Researcher: The target is integration host factor subunit beta: MTKSELIEAIAEKTQNFTKKDIEIIVSTVFQTIAESLARGEKIEIRGFGSFRVKQRGARQGRNPKSGESIFVEPKVVPFFRVGKELRERLNRKG

The starting minibinder is: EKTAAEILRKLLKNPKAREIFAILLDIPPEEFEKLIEEAGSEEDYEKLFFKVLGSMLYIAAESSEDETDKEIVEYVEEILEEFD

Structure prediction before any mutation:
């Protein structure tokens, strides 16, 4: 699921707002989180989950189109863990 | 250095953001305006910011009815990488 798909899902809930309005607001919220994670901060949302960063090690990858080996540099990536309450809500749908 | 509270205050200057946040929290706009007015501390604004974020994540999870916890994690991580 992409940023655009998230915006569409929110648009269905909010009604009467354009995707552009929702995009601006959603982008600001997530950009704030990304900036906090870039500084090495952890974000915990009681009941929903937590955000942190983890190190992705250097590795040798492969270009699926060409089959060529490529070097994948070490990288810090975002990591999100679903909280217990959110997980329980998801399991109760249906 | 920006805090969640400072960012929320900046967002709340936008009237459309206020209306959307009230809808995301499933409360009347008048109640949301009272929450903003009554918020006096950094802690109050921080809690409100995280409630809005949680509602957005919940909506994303609901829209993906057949997805597991793992797929939601991957979804959120992909979105955050787009803002890198």

Modeller: Every structure and binding outcome here is computed, and nothing is measured.

Researcher: The first mutant changes the binder's A to I at position 60, D to A at 66 and D to Q at 84. A60 grazes target M1 and L6; neither aspartate makes steady contact. Does this strengthen predicted binding?

Modeller: Yes, and it becomes the template. I60 packs against target M1 and L6, while A66 brushes K93 and Q84 brushes V76 and P78. Better hydrophobic filling may help, though no edit is isolated.

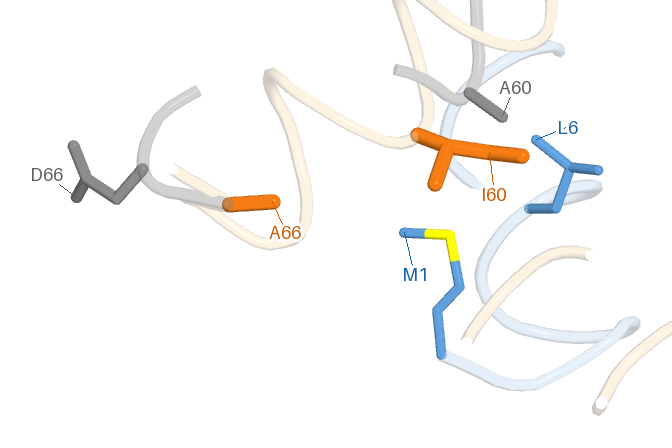
A60I and D66A with target M1 and L6; close-ups show old side chains gray, new ones orange and target residues blue. Here and below, any dashes link polar atoms that lie close in one sampled model; a bond that most other predictions lack is treated as absent in the text.

Researcher: Next come E to R at 19 and L to P at 53, positions touching target F17 and F48 respectively. Where does this land relative to the template?

Modeller: Far below it, with no reliable predicted complex. Proline lacks a backbone NH and probably disrupts the binder's fourth helix.

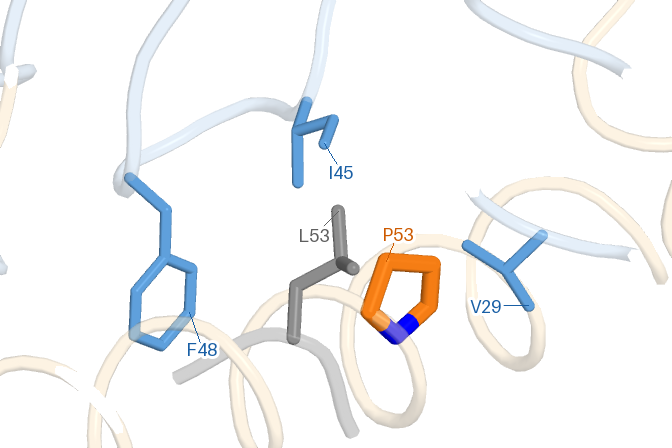
L53P with target V29, I45 and F48.

Researcher: Take K to E at 16, Y to W at 75 and E to R at 82. K16 salt-bridges target D21, Y75 touches M1, and E82 hydrogen-bonds to K3's backbone. Is predicted binding improved or worsened?

Modeller: Worsened, and the pose is uncertain. Both charge reversals could put like charges together, beside target D21 and K3.

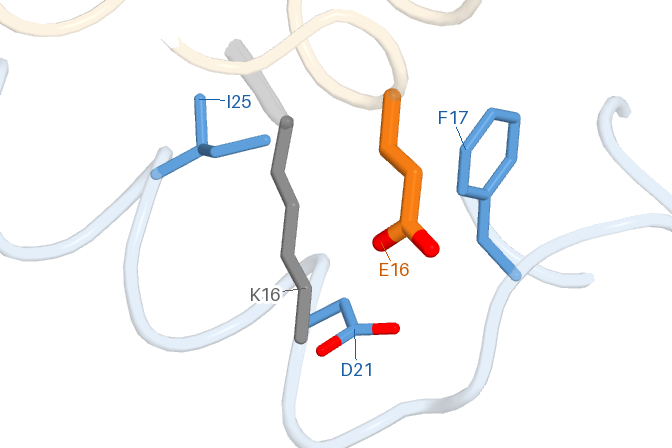
K16E with target F17, D21 and I25.

Researcher: Now K to F at 10 and E to K at 77. K10 grazes target T32 and E35; E77 touches P78 and F79 and hydrogen-bonds to F80's backbone. Is binding expected to strengthen?

Modeller: No, it stays about the same, so the template stands. Neither new residue makes steady contact, suggesting the old contacts are dispensable or compensated by packing elsewhere.

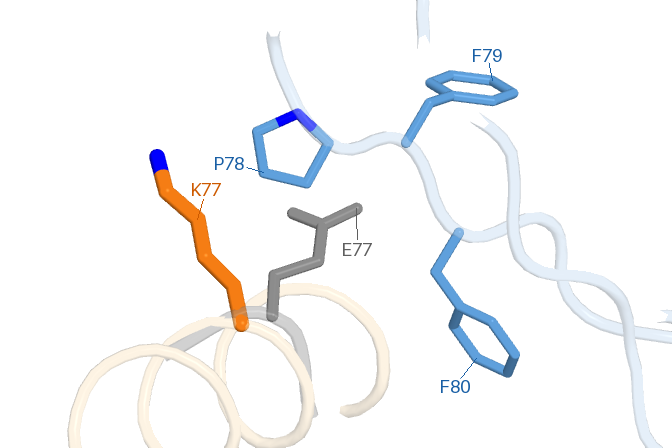
E77K with target P78, F79 and F80.

Researcher: Consider F to Y at 50, L to Q at 57 and E to V at 78. F50 contacts target I45, G47, F48 and E85; L57 meets F48 and F80; E78 skims M1. Where does this mutant fall?

Modeller: Below the template, without a dependable predicted pose. Adding polar groups against a largely hydrophobic patch may be costly.

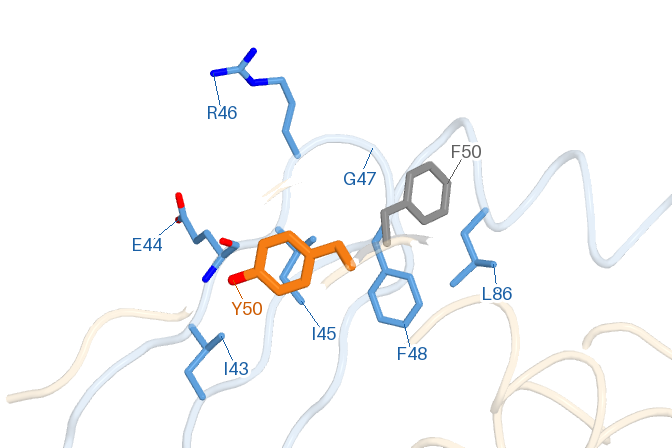
F50Y overlaid on the template's pose, with target I45, F48 and L86.

Researcher: Then I to S at 20, A to R at 66 and E to A at 81. I20 sits against target F17, I22 and I25, A66 brushes K93, and E81 touches P78. Does the prediction improve or worsen?

Modeller: It worsens, leaving the placement unresolved. Serine is probably too small and polar for that hydrophobic cluster, though the other edits may contribute.

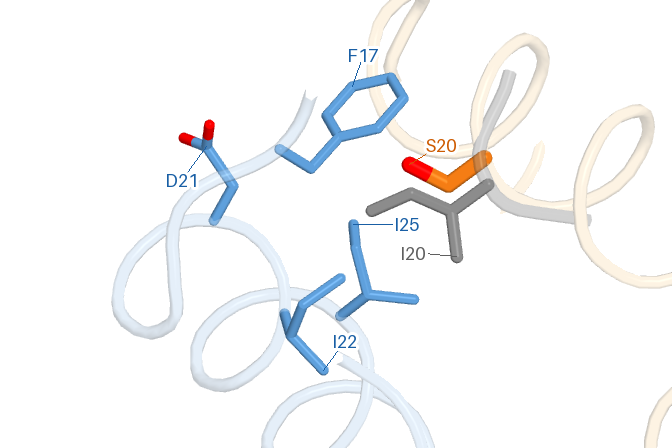
I20S overlaid on the template's pose, with target F17, I22 and I25.

Researcher: Do L to D at 53 and F to Y at 83 strengthen modelled binding? L53 touches target F48, and F83 lies against K3, S27, F30 and Q31.

Modeller: No, it gets far weaker, and no trustworthy pose emerges. Burying aspartate's charge in a nonpolar site is the likelier cause.

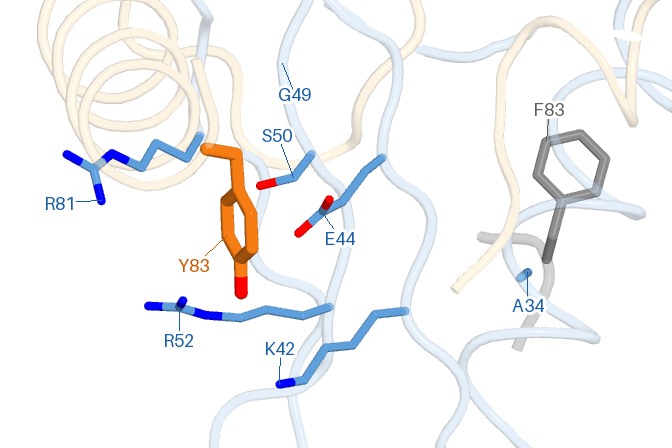
F83Y overlaid on the template's pose, with target residues including A34, K42 and R52.

Researcher: Next are E to D at 19, V to L at 73 and E to P at 82. E19 touches target F17, V73 meets F80 and V82, and E82 hydrogen-bonds to K3's backbone. Where does this land?

Modeller: Below the template in the prediction, with an uncertain pose. Proline could distort the binder's last helix, or leucine could crowd the interface.

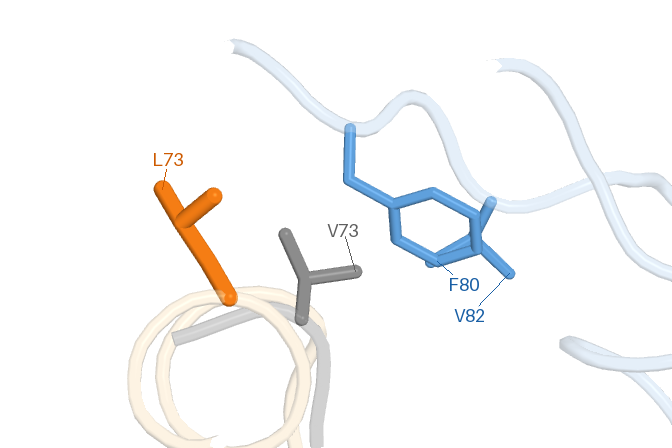
V73L with target F80 and V82.

Researcher: What about I to T at 7 and D to P at 69? I7 contacts target T32 and I43; D69 contacts V82 and R87. Better or worse?

Modeller: Predicted binding improves, making this the template. T7 packs against target T28 and T32, hydrogen-bonding to the latter, while P69 rests on V82 and L90. Threonine may suit those polar neighbours, and proline often fits near a helix's start. Either could explain the gain.

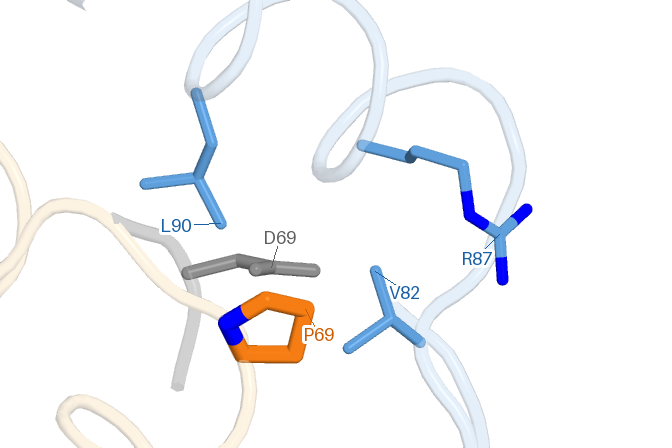
D69P with target V82, R87 and L90.

Researcher: Take K to R at 47 and L to M at 53. K47 has no steady partner; L53 now nestles among target V29, F30, I33 and I45. Is predicted binding stronger?

Modeller: No, it is about the same, and we keep the template. M53 retains those contacts and adds target F51, so a flexible hydrophobic chain seems acceptable. R47 sits near target R46, whose like charge might offset any benefit.

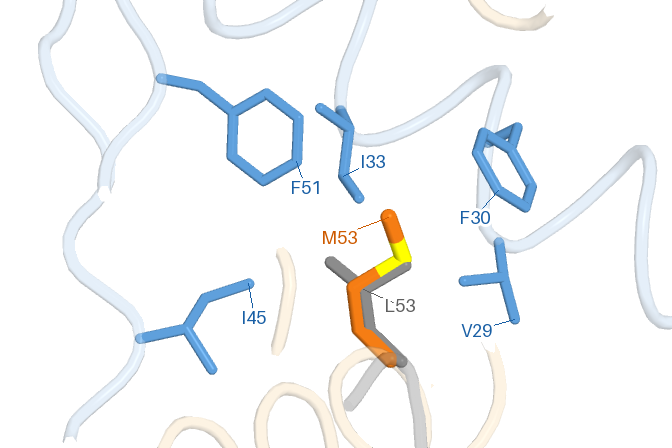
L53M with target V29, F30, I33, I45 and F51.

Researcher: Now A to D at 17, which touches target I25, and L to P at 53, in that same pocket. Where does this mutant land?

Modeller: Far below the template, with no credible modelled pose. Both mutants carrying P53 fare very poorly, consistent with helix disruption. A charge against target I25 may add to it.

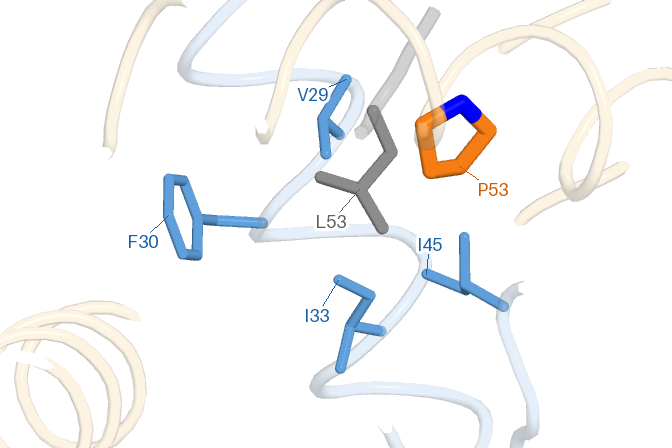
L53P with target V29, F30, I33 and I45.

Researcher: Consider I to F at 72, against target L90, and L to M at 80, against F30, I33 and A34. Does that improve or worsen predicted binding?

Modeller: Neither; it looks neutral, so the template stays. F72 additionally reaches target F80, V82 and L86, and M80 reaches F51 and P78. Contacts slip elsewhere, including binder Y58's hydrogen bond to target E85, perhaps cancelling the extra packing.

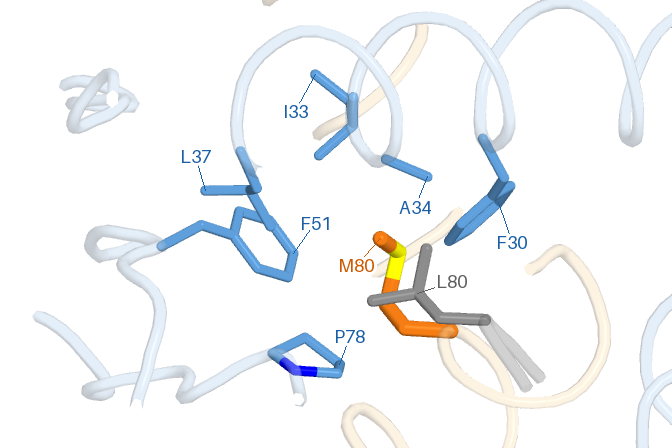
L80M with target F30, I33, A34, F51 and P78.

Researcher: Then L to I at 24 and F to V at 49. L24 grazes target I10 and K13; F49 covers V29, T32 and I33. Is binding expected to strengthen?

Modeller: No, it weakens. I24 packs against target I10, but V49 no longer reaches I33, and binder T7 loses its hydrogen bond to target T32. Valine probably underfills the space phenylalanine occupied.

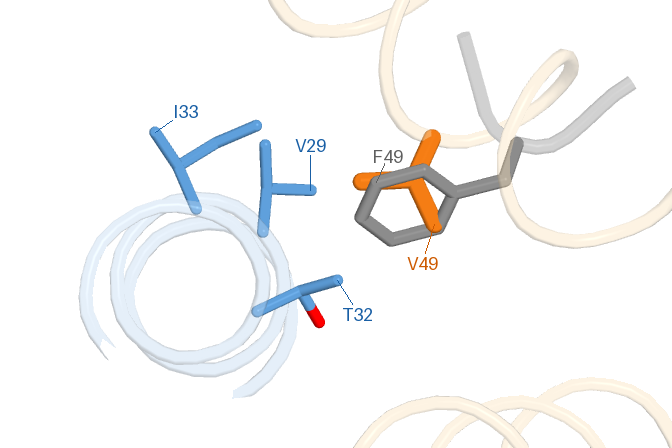
F49V with target V29, T32 and I33.

Researcher: Next, E to K at 67, which skims target L90, and V to A at 73, which touches F80. Where does this land?

Modeller: Above the template in the prediction, so it takes over. Both positions keep their partners, so their own contacts don't explain it. Elsewhere, binder L53 gains target F51 and binder L57 trades target F48 for L86. Alanine might let the helices settle differently.

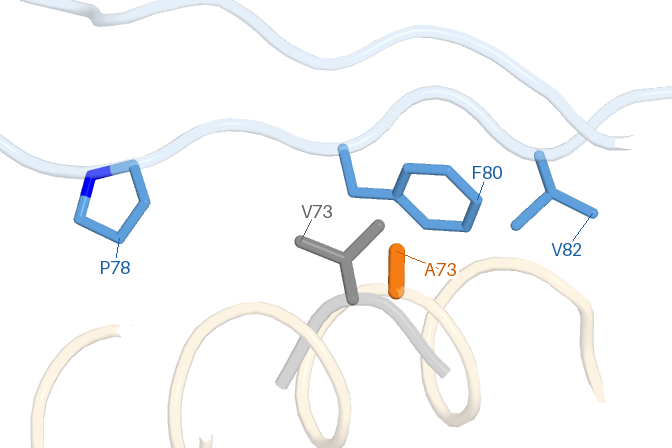
V73A with target P78, F80 and V82.

Researcher: Take I to V at 23, V to A at 76 and E to R at 81. These touch, in order, target T14, the F51 and F80 pair, and P78. Is predicted binding improved or worsened?

Modeller: Worsened. All keep their partners, but binder L53 and L57 lose their newly gained contacts. The smaller side chains may pack less snugly, though R81 could also matter.

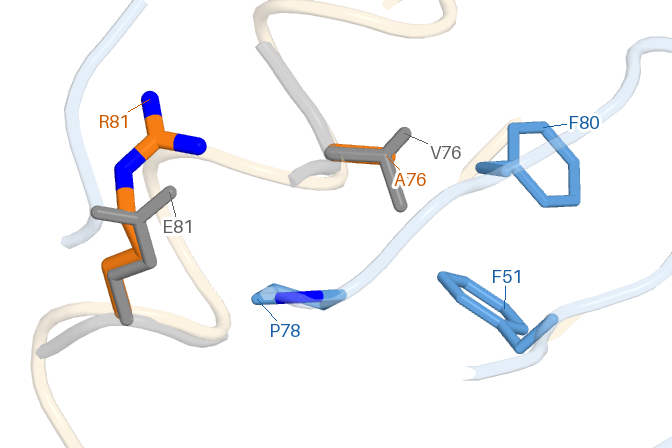
V76A and E81R with target F51, P78 and F80.

Researcher: Do L to I at 53, M to W at 56 and E to D at 81 strengthen modelled binding? L53 contacts target V29, F30, I33, I45 and F51; M56 touches V26 and V29; E81 touches P78.

Modeller: No, it gets far weaker. W56 additionally reaches target I10, I25 and F30, while I53 loses F30 and F51; D81 still touches P78. Bulky tryptophan and beta-branched isoleucine may distort the core's fit.

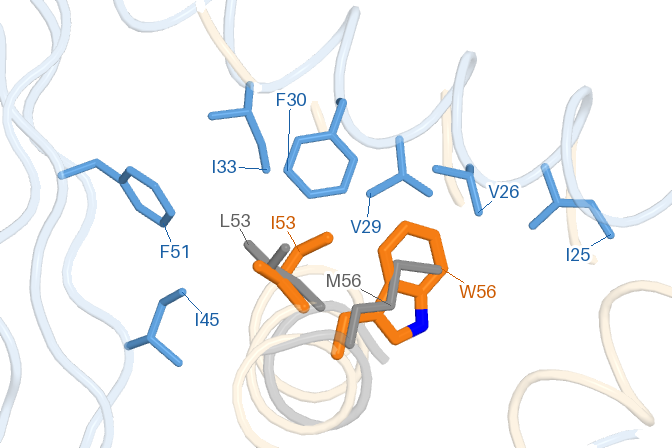
M56W and L53I with target I25, V26, V29, F30 and F51.

Researcher: Which design is best overall?

Modeller: The current template, carrying T7, I60, A66, K67, P69, A73 and Q84. It is predicted to bind far better than the start, with a confidently modelled interface: EKTAAETLRKLLKNPKAREIFAILLDIPPEEFEKLIEEAGSEEDYEKLFFKVLGSMLYIIAESSEAKTPKEIAEYVEEILEEFQ

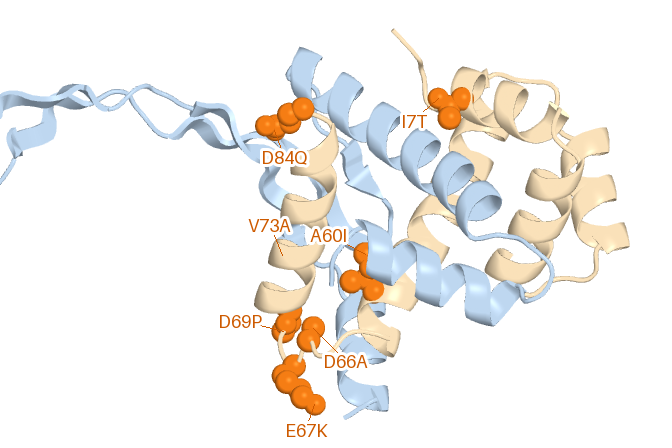
The final complex, with target pale blue, binder pale orange and changed side chains as orange spheres.

Researcher: What does this target want from a binder?

Modeller: The predictions favor a well-fitted hydrophobic core: binder F49, leucine or methionine at 53, and M56 around target V29, with L57, V76, L80 and F83 covering the surface formed by target F30, F51 and F80. Binder I20 suits target F17, I22 and I25, and I60 suits M1 and L6. At the edges, they favor binder K16 opposite target D21, T7 beside target T32, proline at 69 and a small residue at 73.

They disfavor proline or charge at binder position 53, polar replacements on hydrophobic patches, shrinking 49 or 76, and extra bulk at 56. Because every mutant combines edits, these individual preferences remain inferences.